# Fitting a nanobody to thioredoxin

How does a binder grip a surface where greasy side chains, exposed backbone and charges lie side by side? Burying the grease pays, but every polar group stripped of water needs a new partner. That is the problem posed by the active-site face of this thioredoxin, from the Bacteroidota/Chlorobiota group.

The target: MSTDIKTKSFSEVIKGETPVLVDFYADWCAPCRMMPPILKELKQRMGDDLNIIKIDTEKNPDVAIRYQVRGIPNLILFKNGQVLWQQAGVVPAAQLESVIRQKLSEHE

The starting nanobody: QLQLVESGGGLVQAGGSMRLSCAASGSVTNHIMGWHRQAPGKQRELVAAIYLKIIDYDDSVKGRFTISRDNTKNTVYLQMNSLKVEDTAVYYCARSKPVWGRRDYWGQGTQVTVSS

Modelled complex:
């Protein structure tokens, strides 16, 4: 497992046992601007149960293509390298927590 | 087809206040509702947007403008205080989906003119 996140590739980051929610965005995407406060609230609600990262699709087109990011913001939940859930669009923090906890319980 | 109708524009002195309304023919609750403006010779720019409890303001209007909505009347408001000459523009109401690349709906616009 990784001990230095700064040197990890995306593939290594998503393979951890702690679930990772990825927010795919672009700077020109108006609805994407609503995600930062949502993700902050979500992190407060879930603490160490969830890691949250953001991926700029303009700087990472290969990752966006690989995971079929069609429409932004795009939210993907990973655990152990597996996609557990994916949804395009802005999602409120309470709804995100609910769906994430449901998906994690289904894949135990 | 969704219709958005802006009202409340007009002429106002610098330092004054004005409230714009946007009446929608459908629900505003589960959509991004926004106010945009276009000054002569400039591109249309976002002024304020609201989605659920999340509000986003352009830096040039923070602290002076307030966006709000009344879900029972399907109406969105823009309260504009401490108006400046540079706020002069046509103001447009828009309804958008919370994902990029989907169809937006726009009103016809209402003129706001701020005189010195």

All structures and changes in binding here are predictions, not measurements. Residues are numbered sequentially along each chain, not by an antibody scheme. Every swap is in the nanobody, and each mutant is compared with the parent, the best design so far.

## The helix face and its neighboring loop

What happens with I to Y at position 32, in CDR1, and A to F at position 49, in CDR2? Predicted affinity is lower. The binder's I32 rests against target P31 and M34, while its A49 only grazes M34. The mutant cannot be placed reliably, so crowding by the rings is only a guess.

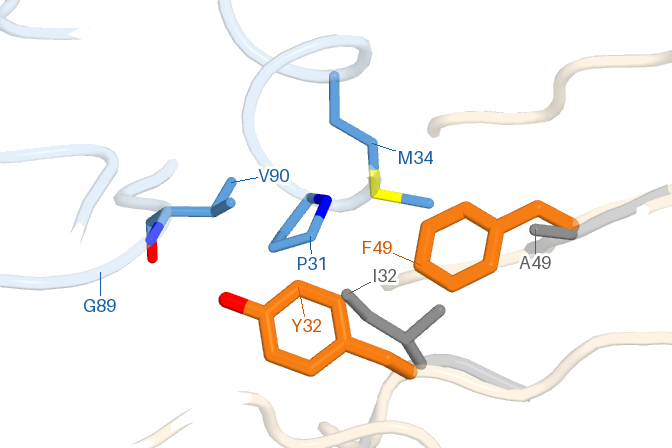
I to Y at position 32 and A to F at position 49, laid onto the parent's pose near target P31, M34 and V90, with old side chains gray, new ones orange and target residues blue. These views use one predicted model apiece and draw its polar contacts as dashes; some don't hold up in repeat predictions, and the text doesn't count them.

What about L to A at position 52, in CDR2? It is predicted to be neutral, and the parent stays. The leucine leans on target P92, a contact that may be dispensable, although the mutant's pose is uncertain.

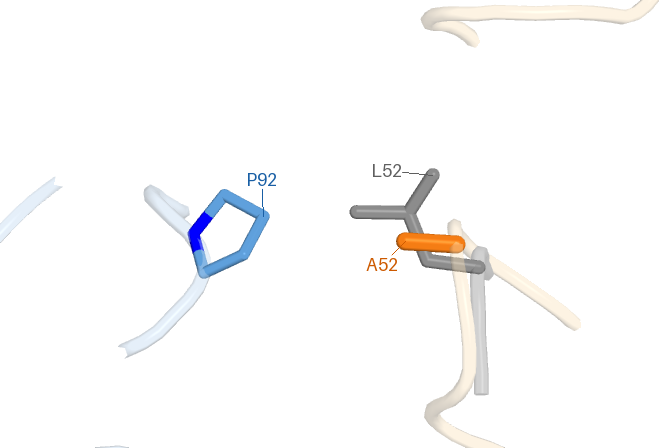
L to A at position 52, beside target P92.

## The target's R33 and the surface under CDR3

Suppose we combine D to N at position 56, in CDR2, with V to A at position 99, in CDR3? The pair is expected to hurt. In the parent, D56 forms a salt bridge with target R33, and V99 covers target G71, A88 and G89. One swap removes a charge and the other nonpolar bulk, but no dependable structure shows the consequences.

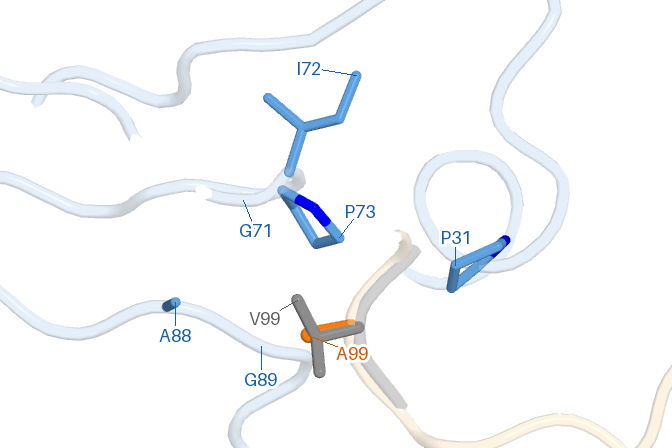
V to A at position 99, near target G71, A88 and G89.

And if D to N at position 56 comes with V to I at position 99? Predicted affinity is about unchanged, so neither is kept. The binder's N56 trades the salt bridge for a hydrogen bond to the backbone of target R33. Its I99 lies against target A88 and G89, and its I54 picks up target P37. These two mutants differ only at position 99, which suggests that a branched side chain serves better there than alanine.

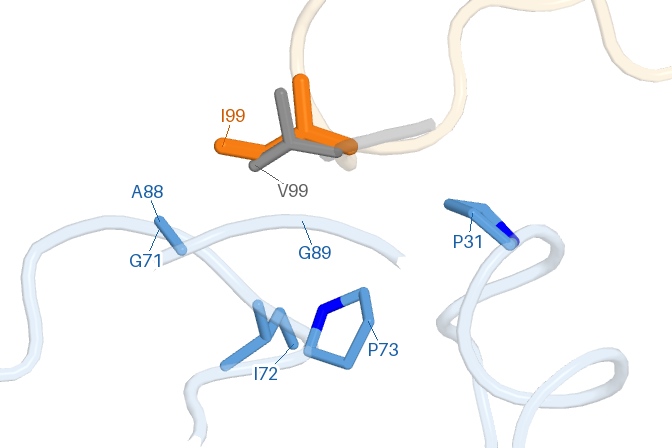
V to I at position 99, near target G71, A88 and G89.

How do D to Q at position 56 and P to I at position 98, in CDR3, fare? They come out behind in the prediction. The parent's P98 touches target V90 and hydrogen-bonds to it, backbone to backbone. Glutamine gives up the charge facing target R33, and isoleucine gives up proline's rigidity, but with the pose unresolved the cause stays open.

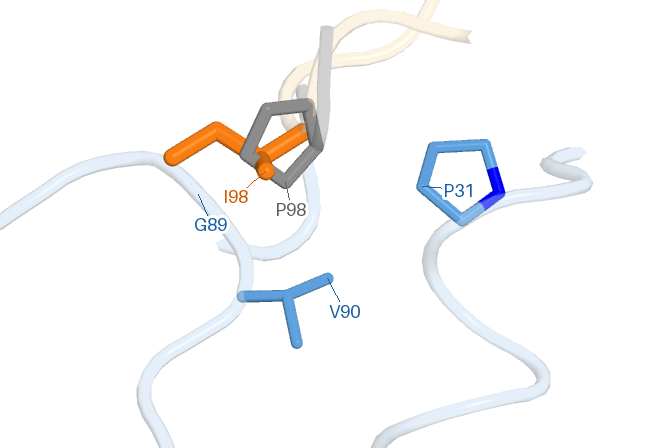
P to I at position 98, near target G89 and V90.

What of D to Y at position 56 with W to A at position 100, in CDR3? Predicted affinity is higher, and this mutant becomes the parent. The binder's Y56 lies against target R33 in place of the salt bridge; aromatic rings often pair well with arginine. Its A100 keeps the tryptophan's contacts with target W28, C29 and P31, and the backbone hydrogen bond to target I72. The large ring therefore seems unnecessary, though neither swap can claim the gain alone.

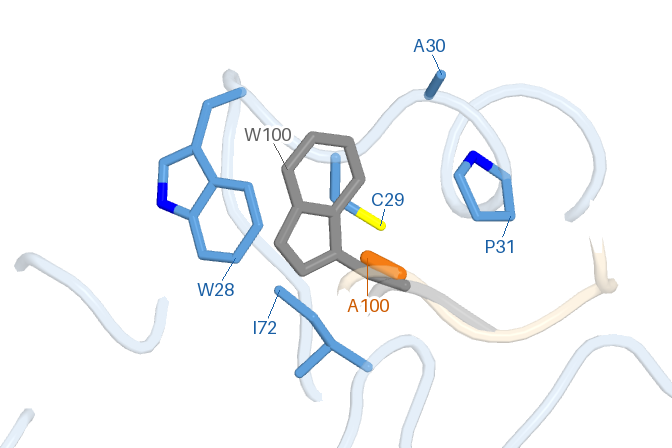
W to A at position 100, among target W28, C29, P31 and I72.

What follows from I to L at position 54, in CDR2, and V to L at position 99? The pair is predicted to be strongly deleterious. The parent's I54 sits on target M34 and I38, and its V99 on target G71 and G89. Leucine branches farther from the backbone than either, which might spoil the fit, but there is no trustworthy pose to check.

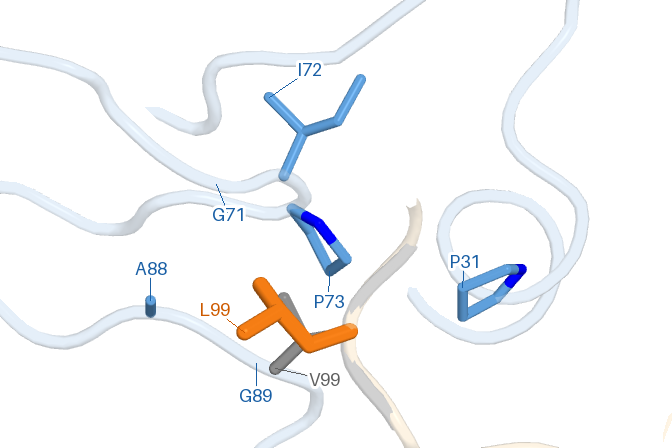
V to L at position 99, near target G71, A88 and G89.

How does V to I at position 99 do by itself? It comes out level in the prediction, so valine stays. Isoleucine keeps target G71 and G89 and also reaches A88, so the extra carbon seems accommodated but unrewarded.

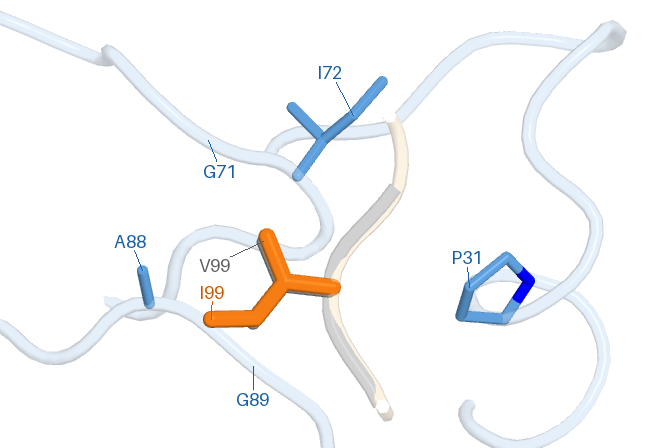
V to I at position 99, with target G71, I72, A88 and G89.

## Along the active-site helix

What does S to I at position 96, in CDR3, do? Predicted affinity is much higher, and the swap is carried forward. Serine has no steady partner, whereas isoleucine settles onto target A30 and P31 at the start of the helix. The binder's I32 also gains target V90, and its framework L46 gains target A30. This lone swap earns the credit, probably by burying nonpolar surface that the small, polar serine leaves uncovered.

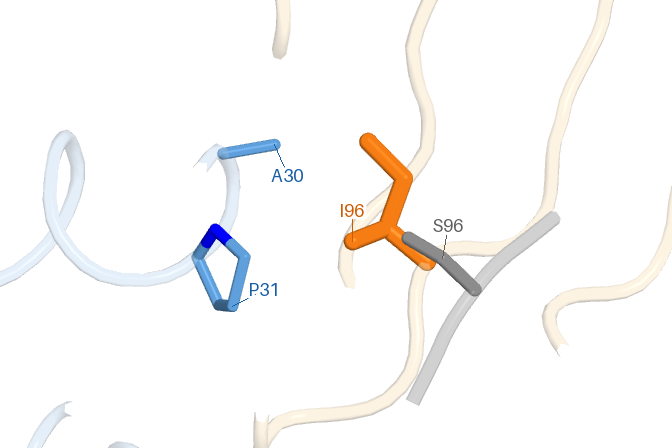
S to I at position 96, beside target A30 and P31.

Now what about Y to R at position 51, in CDR2, with P to V at position 98? By the model, this mutant is far less likely to bind. The parent's Y51 covers target M34 and V90, and its P98 holds the backbone of that valine. A charge would plausibly be costly on such a greasy patch, but the pose is unreliable and the lost proline may contribute.

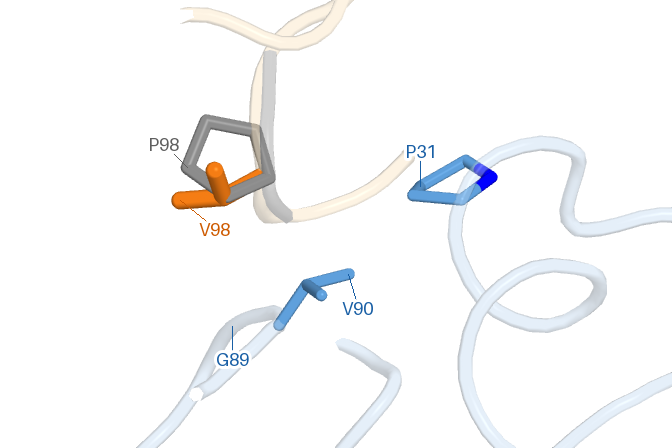
P to V at position 98, near target P31, G89 and V90.

Where does K to T at position 53, in CDR2, leave us? Predicted binding hardly moves, and lysine stays. Its salt bridge to target E41 disappears, and threonine finds no lasting contact. Perhaps water competes well enough that this charge pair is worth little.

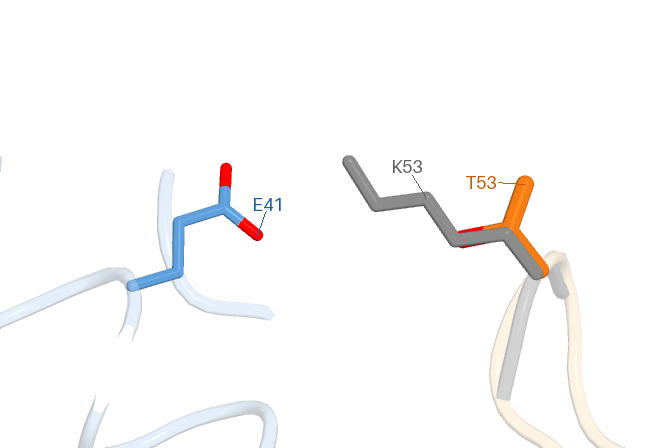
K to T at position 53, beside target E41.

## The CDR3 tip

What would you expect from P to Q at position 98 and V to A at position 99? The mutant falls behind in the prediction. The binder's Q98 keeps the backbone hydrogen bond to target V90 but loses the packing against it. Its A99 merely brushes target A88 and G89, where valine presses on G71 and A88. Thinner nonpolar contact is a likely explanation.

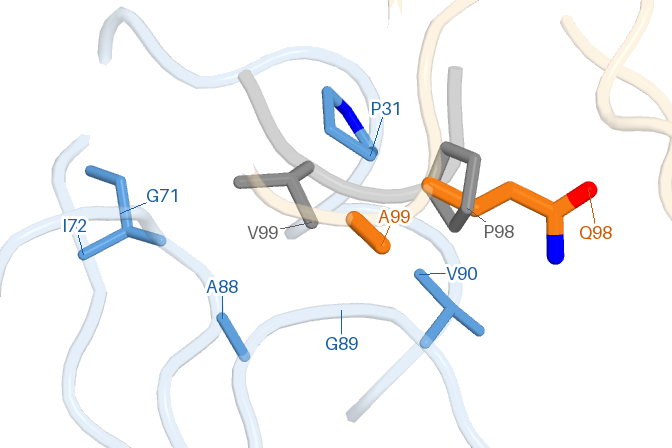
P to Q at position 98 and V to A at position 99, near target G71, A88, G89 and V90.

And from Y to W at position 56 with A to L at position 100? Together they are predicted to be deleterious. Tryptophan still meets target R33, while leucine keeps alanine's contacts and adds packing against target I72. The contacts do not explain the loss.

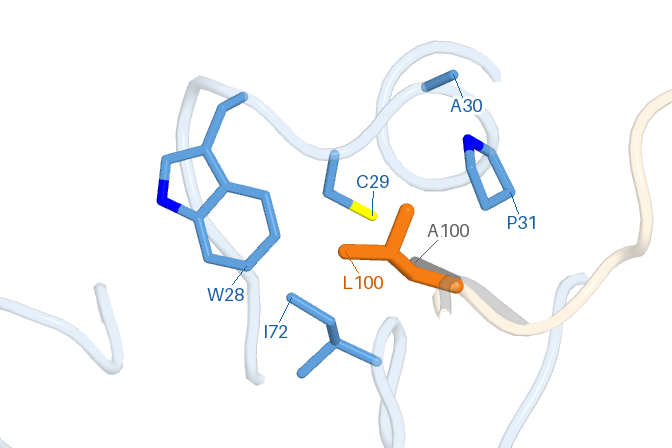
A to L at position 100, among target W28, C29, P31 and I72.

## CDR2 between the helix and the target's P92

What comes of I to Y at position 54 with K to A at position 97, in CDR3? The pair is expected to help, and both swaps enter the parent. The binder's I54 touches target M34, P37 and I38. Tyrosine gives up M34 but extends to target E41 and P92, hydrogen-bonding to E41 and the backbone of target A93. Position 97 only skims target P31 either way. Meanwhile the binder's I32 loses P31, and its K53 comes near the like-charged target R45. A ring with a polar tip plausibly suits this mixed surface, though its share of the gain is not isolated.

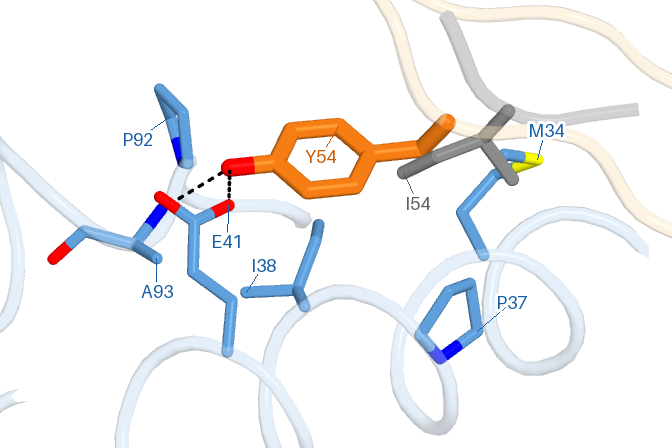
I to Y at position 54, among target P37, I38, E41, P92 and A93.

How about Y to L at position 51 and I to T at position 55, both in CDR2? The prediction is a tie, and the parent stands. The binder's Y51 lies against target M34, V90 and P92, whereas leucine only grazes M34, I38 and V90. Position 55 stays at the fringe of target M34 and P37. In possible compensation, the binder's I32 regains target P31 and its K53 is no longer near target R45.

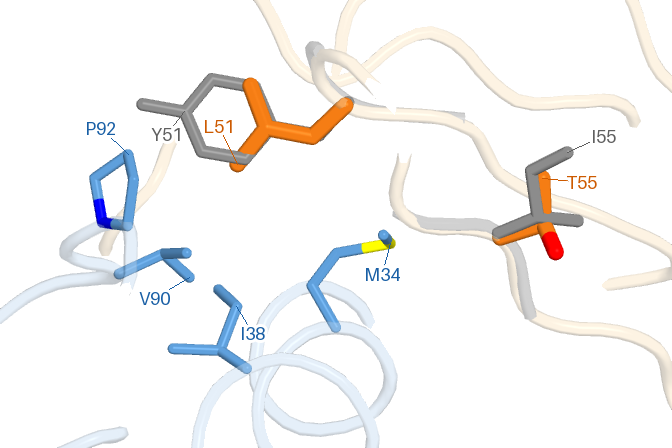
Y to L at position 51 and I to T at position 55, near target M34, I38, V90 and P92.

What if H to Y at position 31, in CDR1, accompanies K to E at position 53? Predicted affinity is much the same, and neither is adopted. Binder position 31 makes no steady contact before or after. At position 53, glutamate turns a salt bridge with target E41 into a like-charge encounter but ends the one with target R45, so the effects may offset each other.

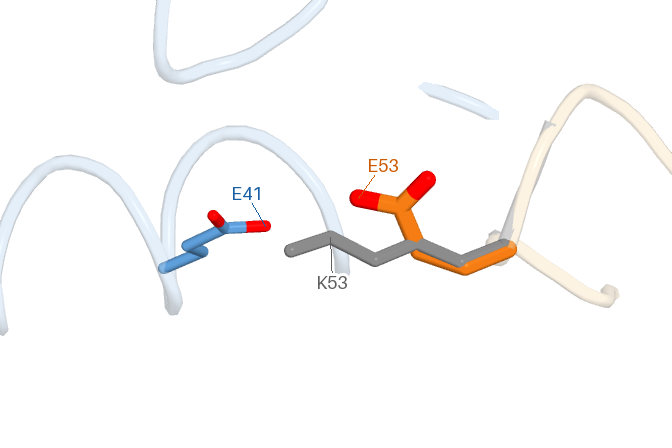
K to E at position 53, beside target E41.

How does Y to L at position 51 fare alongside P to T at position 98? This is predicted to be neutral, leaving the parent in place. Leucine again only brushes target M34 and V90. Threonine keeps the backbone hydrogen bond to V90 and nestles against target G89 and V90, so proline is apparently replaceable here. The binder's I32 regains target P31, while its I96 loses target A30.

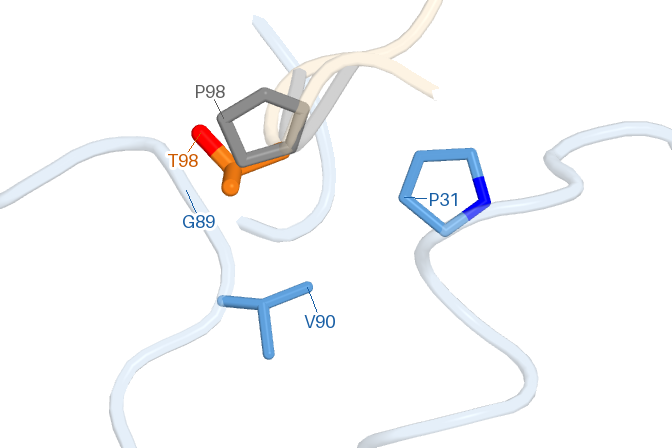
P to T at position 98, near target P31, G89 and V90.

## The whole interface

The best design differs from the start by carrying Y54, Y56, I96, A97 and A100. Its predicted affinity is far higher, and its interface is modelled with confidence.

Its sequence: QLQLVESGGGLVQAGGSMRLSCAASGSVTNHIMGWHRQAPGKQRELVAAIYLKYIYYDDSVKGRFTISRDNTKNTVYLQMNSLKVEDTAVYYCARIAPVAGRRDYWGQGTQVTVSS

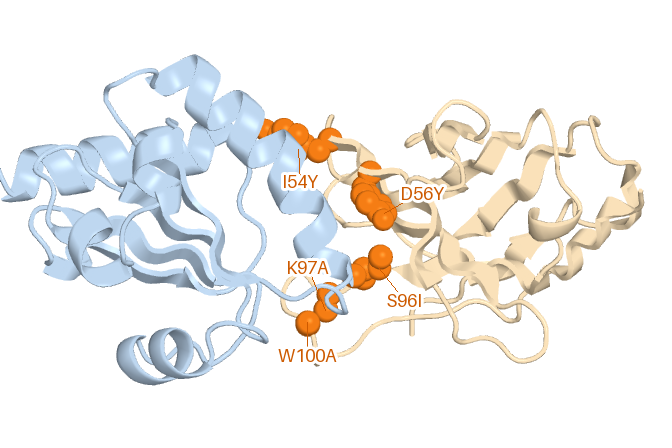
The final complex, with the target pale blue, the binder pale orange and side chains that differ from the start as orange spheres.

So what does this thioredoxin want? The predictions most clearly favor a nonpolar side chain, isoleucine, at binder position 96, over target A30 and P31. They favor a CDR3 whose positions 98 and 100 hydrogen-bond through the backbone to target V90 and I72, with alanine sufficient at 100 and valine or isoleucine at 99. In CDR2 they favor tyrosine at 54, between the helix and target P92, and at 56, against target R33, though each arrives with a companion swap. The charge at binder position 53 seems to matter little.

The warnings all come from paired swaps, so they are less certain. The predictions disfavor designs with aromatic rings at binder positions 32 and 49, arginine at 51, alanine or leucine at 99, or tryptophan at 56 with leucine at 100. Position 98 also calls for care: of the mutants that replace its proline, only the one with threonine holds its predicted affinity.